Engineer: The target is a CRM domain-containing protein from Lactobacillaceae: MIIKGKKNSFLRGKAQTIKPLIQIGHEGLSDNLLDQIELQVNKNELIKISLLQNTMVDANGLIDALTEFDDQIVPVQTIGSKVVIYKKAPKIKNRKISLELEKI

The starting binder is a nanobody of 118 residues: QGQLVESGGGLVQPGGSLRLSCADAGDTIGKFLSAWYRQAPGKERELVARILSLGITSYADFVKGRFTISRDNAKSTLYLQMNSLKPEDTAMYYCARGKSRSPRNYYWGQGTRVTVSA

Predicted structure:
């Protein structure tokens, strides 16, 4: 799924102030790393992932793997070596950004 | 959309081995997520093993290293090598293809029967 228009602009604005939470290096993608990304996006709803210079994974490959891994993950933005993704939190207690999106 | 055709099932003694194959006439094995599911009588269909389009594999906990999912993109074929088979593995085994780990829109084969008994 792709979020467009004002909702995507809102998410990109939020992303400007967040720091990369996960770095992907020479080991690339693994089932364990995908699980770690899922745990973080399930909690924070909007996360930034950094592709380190020693990785063979590019931004498009990462996005393809993530959306294949979890079809509720929405790509928001790619800036240089950083990828921003969004997911509505499955636990209600973690729903903050998703509640703001519903009002737009 | 191609057909998924499973083969390789049969009757085997406990401790034995089988290799299941899934041919994809649509030539999509390496382009999408592929998986093996199984369904015993009276039970829900459950995941056995999954291979993502990029080759990342995962297994249900009950597999415990006994099964191996693999693919041959040149032959458009998905495999499940099943070792150390137990009576609890008796089920209909299904090949599946989808865009994500969510099975909501999976395309399913018709299944191949595996029976493990003395």
């Amino acid at each position: 799924m792709i979020i467009k228009g004002k909702k995507n602009s809102f998410l990109r604005g939020k992303a400007q102030t967040i720091k990369p939470l996960i770095q992907i290096g020479h080991e690339g993608l693994s089932d364990n790393l995908l699980d770690q990304i899922e745990l973080q996006v399930n909690k924070n709803e909007l996360i930034k992932i950094s592709l380190l210079q020693n990785t063979m994974v590019d931004a498009n490959g990462l996005i393809d793997a993530l959306t294949e891994f979890d079809d509720q993950i929405v790509p928001v933005q790619t800036i240089g070596s950083k990828v921003v993704i969004y997911k509505k939190a499955p636990k209600i207690k973690n729903r903050k950004i998703s509640l703001e999106l519903e009002k737009i | 959309q191609g057909q998924l055709v499973e083969s390789g099932g049969g009757l085997v003694q406990p401790g034995g081995s089988l290799r299941l194959s899934c041919a994809d006439a649509g030539d999509t094995i390496g382009k999408f997520l592929s998986a093996w599911y199984r369904q015993a009588p009276g039970k829900e269909r459950e995941l056995v093993a999954r291979i993502l389009s990029l080759g990342i594999t995962s297994y249900a906990d009950f597999v415990k290293g006994r099964f191996t999912i693999s693919r041959d993109n040149a032959k458009s074929t998905l495999y499940l090598q099943m070792n150390s088979l137990k009576p609890e593995d008796t089920a209909m085994y299904y090949c599946a293809r989808g865009k994500s780990r969510s099975p909501r829109n999976y395309y399913w084969g018709q299944g191949t029967r595996v029976t493990v008994s003395a």

Where do they meet?

Analyst: On an acidic patch of target helices and loops. Binder L33, L52, S53 and S100 surround target E68, and S100 also hydrogen-bonds to target D71. Binder R101 forms a salt bridge with target E38 and hydrogen-bonds to the backbone of E68 and F69, while binder R104 pairs with D71. Binder I56 rests against target L29, S30, D31 and L34. Numbering is sequential along each chain, with no antibody scheme. All structures and outcomes here are computed predictions, unverified by measurement.

Engineer: Binder S100, in CDR3, lies against target E68 and hydrogen-bonds to D71. Does the S100T variant improve on the start?

Analyst: No, predicted binding declines. The variant has no reliable modelled placement, so the cause is uncertain, but threonine's extra methyl may disturb the hydroxyl's approach to D71.

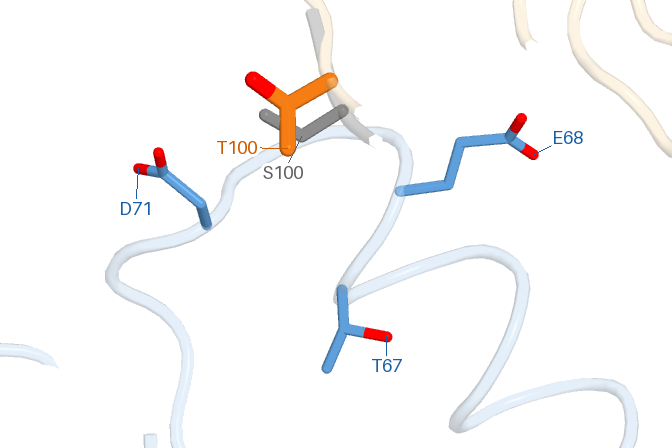
S100T near target T67, E68 and D71, with the old side chain gray, the new one orange and target residues blue. Only one of the repeated predictions is pictured each time, with dashes for its possible hydrogen bonds; the text follows the consensus of the predictions, so the two can differ.

Engineer: What's the verdict on F32I with S100D? Binder F32, in CDR1, only grazes target E68, and S100 bonds to D71.

Analyst: Unfavorable: much weaker predicted binding, with no dependable pose. Aspartate would plausibly be repelled by E68 and D71, though F32I may share the blame.

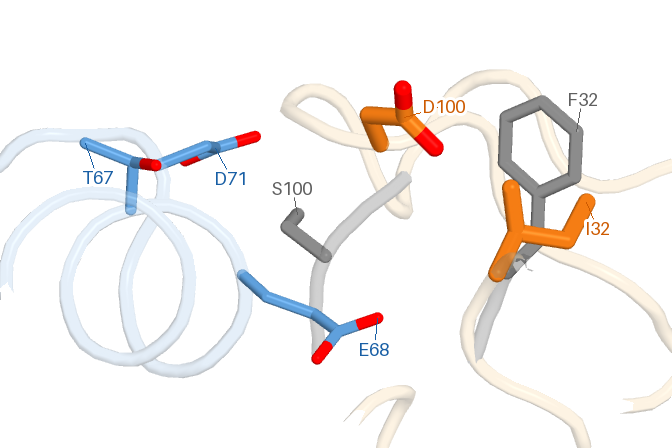
S100D and F32I laid onto the earlier design's pose, beside target T67, E68 and D71.

Engineer: Binder I56, in CDR2, covers the patch around target L34, while K99, in CDR3, brushes target T67 and E68. With I56L and K99H, is the complex more or less stable?

Analyst: Less stable, as modelled, and the new contacts are unclear. Leucine branches differently from isoleucine and may fit that patch poorly, but the two edits can't be separated.

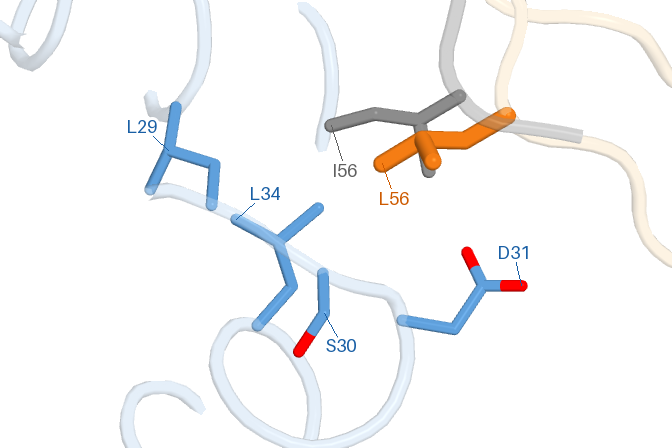
I56L beside target L29, S30, D31 and L34.

Engineer: Would K99N with S100K be worth keeping? They replace that lightly touching lysine and the serine bonded to target D71.

Analyst: No, predicted binding declines sharply, and no clear arrangement emerges. Lysine complements the site's charge, but is probably too long to reproduce serine's close hydrogen bond.

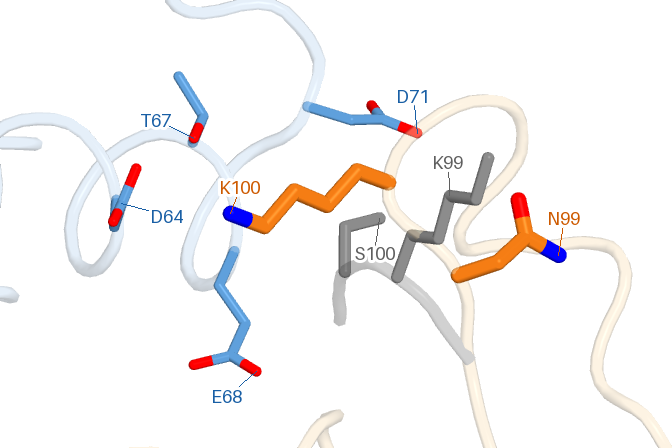
S100K and K99N laid onto the earlier design's pose, near target D64, T67, E68 and D71.

Engineer: Binder S53, in CDR2, hydrogen-bonds to target E68 through both backbone and side chain. What would you expect from S53K?

Analyst: Expect roughly unchanged binding. Lysine loses the side-chain bond but keeps the backbone one and leans against E68, suggesting the hydroxyl is replaceable. The start remains the current lead.

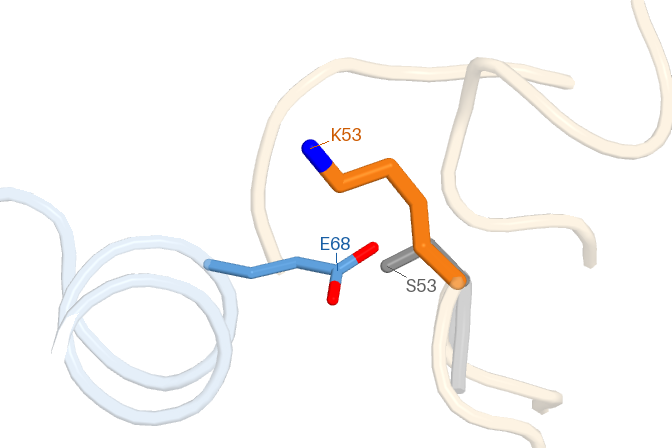
S53K beside target E68.

Engineer: Binder S102, in CDR3, hardly reaches target D71. If I order S102N, does it bind better or worse?

Analyst: Better; predicted binding improves greatly. Asparagine hydrogen-bonds to D71, probably because its amide extends a donor farther toward the carboxylate than serine can. This variant becomes the current lead.

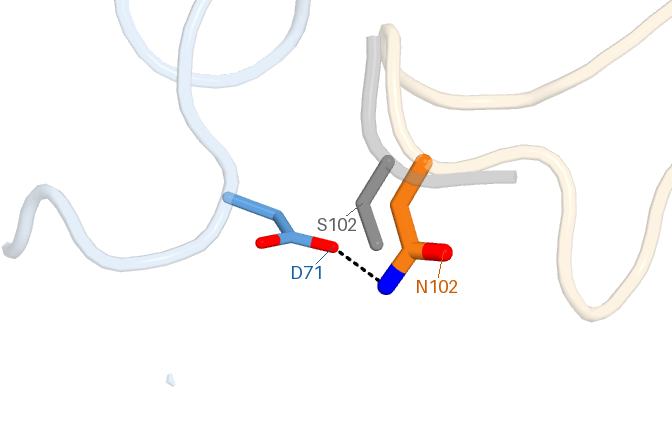
S102N beside target D71.

Engineer: Binder L33, in CDR1, and L52, in CDR2, both press against target E68, and L33 adds a backbone hydrogen bond. Does L33Y with L52K improve on the current lead?

Analyst: No, computed binding falls steeply, leaving no trustworthy pose. A bulky ring might crowd E68, or lysine might be costly to bury where leucine sits.

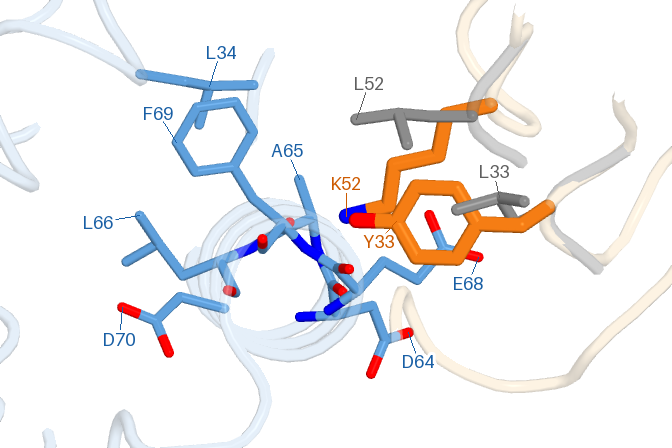
L52K and L33Y laid onto the earlier design's pose, near target L34, A65, E68 and F69.

Engineer: What's the verdict on S58A with R104D? Binder S58, in CDR2, skims target D31. In the current lead, R104, in CDR3, no longer has a steady target contact.

Analyst: Favorable: stronger predicted binding, and both edits carry forward. A58 settles against D31, and binder R50 gains a salt bridge with that aspartate, while D104 makes no lasting contact. Removing the hydroxyl may let CDR2 sit closer, although neither edit is assessed alone.

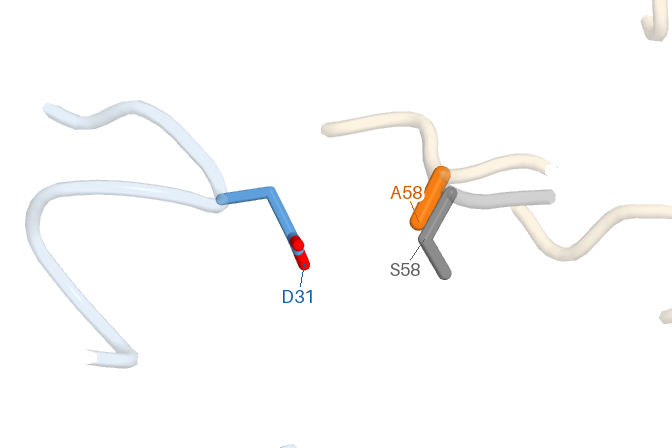
S58A beside target D31.

Engineer: Binder K99 still brushes target T67 and E68, and S100 still bonds to D71. Would K99Y with S100R make the complex more or less stable?

Analyst: Far less stable in the prediction, with no settled placement. Two large side chains may overfill the space, whatever attraction arginine offers.

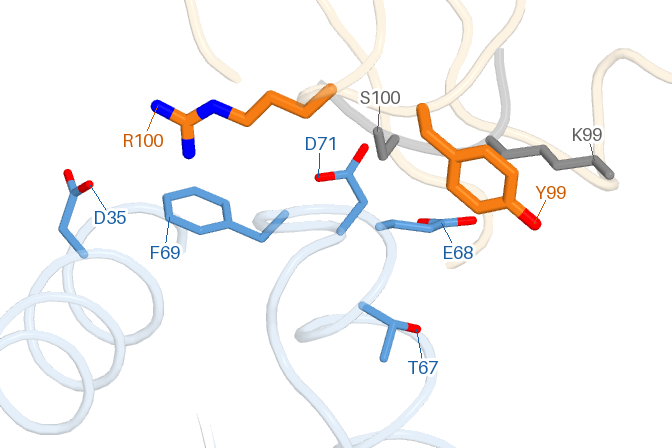
S100R and K99Y laid onto the earlier design's pose, near target D35, T67, E68, F69 and D71.

Engineer: Is S53H with S100N worth adopting? These binder serines hydrogen-bond to target E68 and D71, respectively.

Analyst: No, predicted binding declines heavily. H53 preserves both bonds to E68 and adds contact with target D64. N100 stays against E68 and D71 but loses the hydrogen bond, and binder N102 loses its bond to D71 too. That points toward position 100 without isolating it.

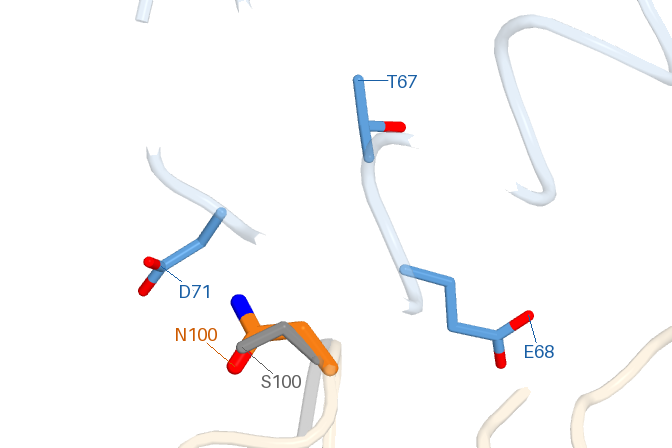
S100N beside target T67, E68 and D71.

Engineer: What would you expect from L52M with S53N? Binder L52 rests on target E68, and S53 hydrogen-bonds to it.

Analyst: Expect about the same binding, so the current lead stays. M52 reaches target L34, A65 and F69 as well as E68, but N53 keeps only the backbone bond, and binder I56 loses touch with L34. The gains and losses may cancel.

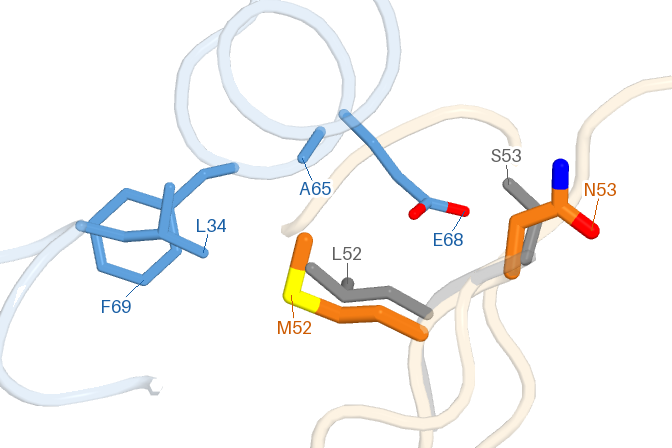
L52M and S53N beside target L34, A65, E68 and F69.

Engineer: Binder R50, in CDR2, has its salt bridge with target D31, and S53 its bonds to E68. Does R50G with S53I bind better or worse?

Analyst: Much worse; predicted binding drops, and the pose is uncertain. Glycine cannot form the salt bridge, and isoleucine puts a branched, nonpolar group beside E68. Either could be costly.

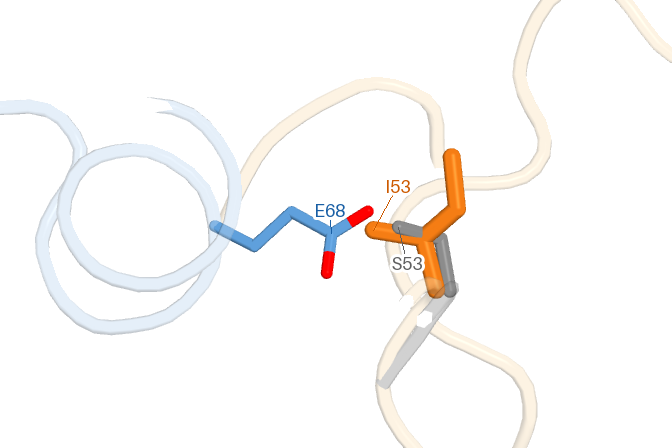
S53I laid onto the earlier design's pose, beside target E68.

Engineer: Does K99R with S100T improve on the current lead? The binder's lysine grazes target T67 and E68, and its serine bonds to D71.

Analyst: No, modelled binding declines. R99 only skims E68. T100 still touches E68 and D71, but neither it nor binder N102 hydrogen-bonds to D71. Since S100T also loses alone, threonine is the likelier cause.

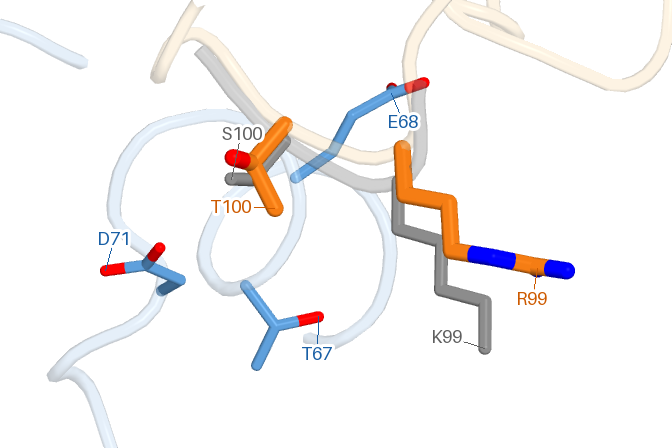
S100T and K99R beside target T67, E68 and D71.

Engineer: What's the verdict on I29S with T57D? Binder I29, in CDR1, has no persistent target contact, and T57, in CDR2, scarcely meets target D31.

Analyst: Favorable: stronger predicted binding, making this the current lead. S29 still lacks a steady contact and D57 only grazes D31, while binder L52 gains contact with target A65. The edited residues' contacts don't explain the gain; a shift in the loops is possible.

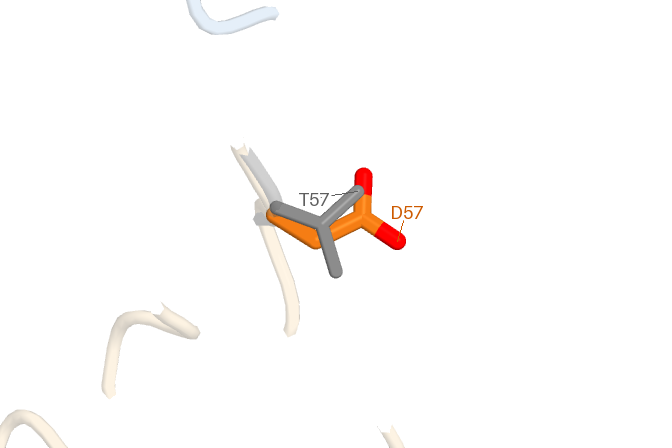
T57D, with no target residue close enough to be drawn.

Engineer: Binder I56 spans target L29, S30, D31 and L34, and K99 lightly touches T67 and E68. With I56L and K99L, is the complex more or less stable?

Analyst: Less stable, by prediction. L99 makes the same faint contacts, but L56 keeps only S30 and D31, and binder A58 loses its packing against D31. Both variants containing I56L fare worse, suggesting isoleucine's shape better reaches the target's two leucines.

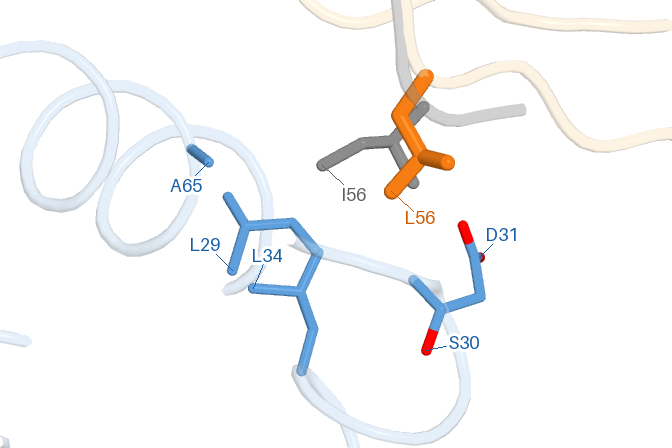
I56L beside target L29, S30, D31, L34 and A65.

Engineer: Binder L52 now sits against target A65 and E68. Would L52I be worth keeping?

Analyst: No, predicted binding declines sharply from this edit alone. Without a reliable pose I can only infer why: isoleucine branches next to the backbone, and may crowd a spot that accommodates leucine or flexible methionine.

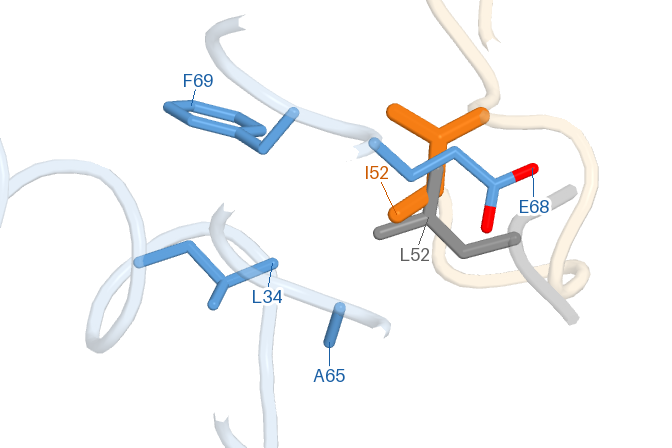
L52I beside target L34, A65, E68 and F69.

Engineer: Binder A58 rests on target D31, and S100 bonds to D71. What would you expect from A58G with S100T?

Analyst: Likely weaker binding. G58 hardly reaches D31, T100 again lacks the bond to D71, and binder L52 loses contact with target A65. Alanine's methyl may matter, but S100T could account for the decline by itself.

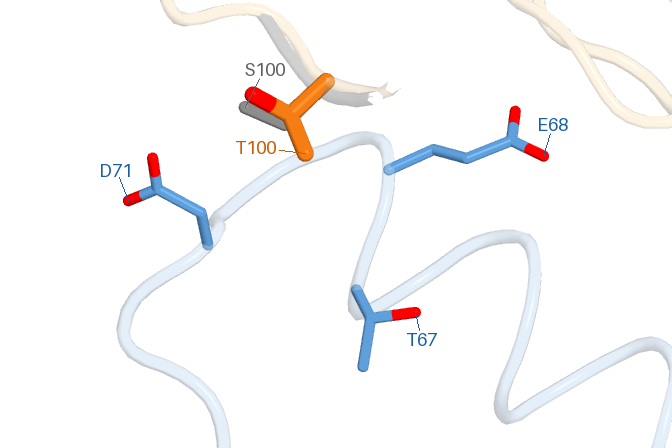
S100T beside target T67, E68 and D71.

Engineer: Which design is best overall?

Analyst: The one carrying I29S, T57D, S58A, S102N and R104D, predicted to bind far better than the start: QGQLVESGGGLVQPGGSLRLSCADAGDTSGKFLSAWYRQAPGKERELVARILSLGIDAYADFVKGRFTISRDNAKSTLYLQMNSLKPEDTAMYYCARGKSRNPDNYYWGQGTRVTVSA

Its interface is modelled with confidence, and also includes a salt bridge from binder K31 to target D64, and binder L54 lying against target G61.

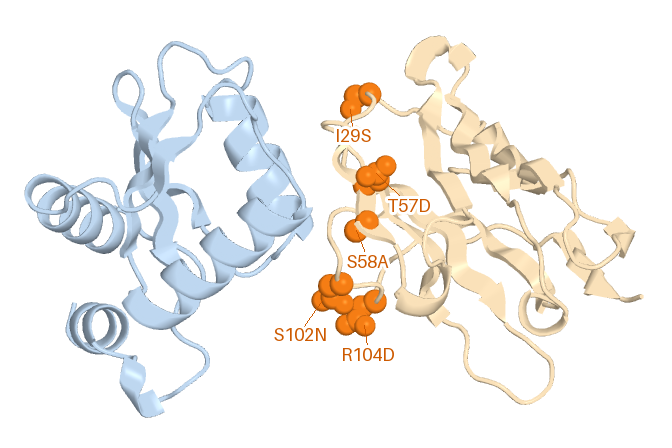
The whole final complex, with the target pale blue, the binder pale orange and side chains that differ from the start as orange spheres.

Engineer: So what does this target want from a binder?

Analyst: The predictions favor precisely placed partners for its acidic residues. Target D71 takes hydrogen bonds from a small serine at binder position 100 and an asparagine at 102, the clearest single gain. Target E68 takes a backbone bond from position 53, where the side chain has some freedom. Binder K31, R50 and R101 supply positive charges to target D64, D31 and E38, respectively, with R101 also holding the target backbone.

For packing, they favor leucine at binder position 52, with methionine apparently tolerated, isoleucine at 56 and probably alanine at 58. They argue against isoleucine at 52 and against replacing S100, since every variant that does so fares worse, even with a positive charge. At this site, fit and hydrogen-bond geometry appear to matter more than simply adding charge opposite to the target's.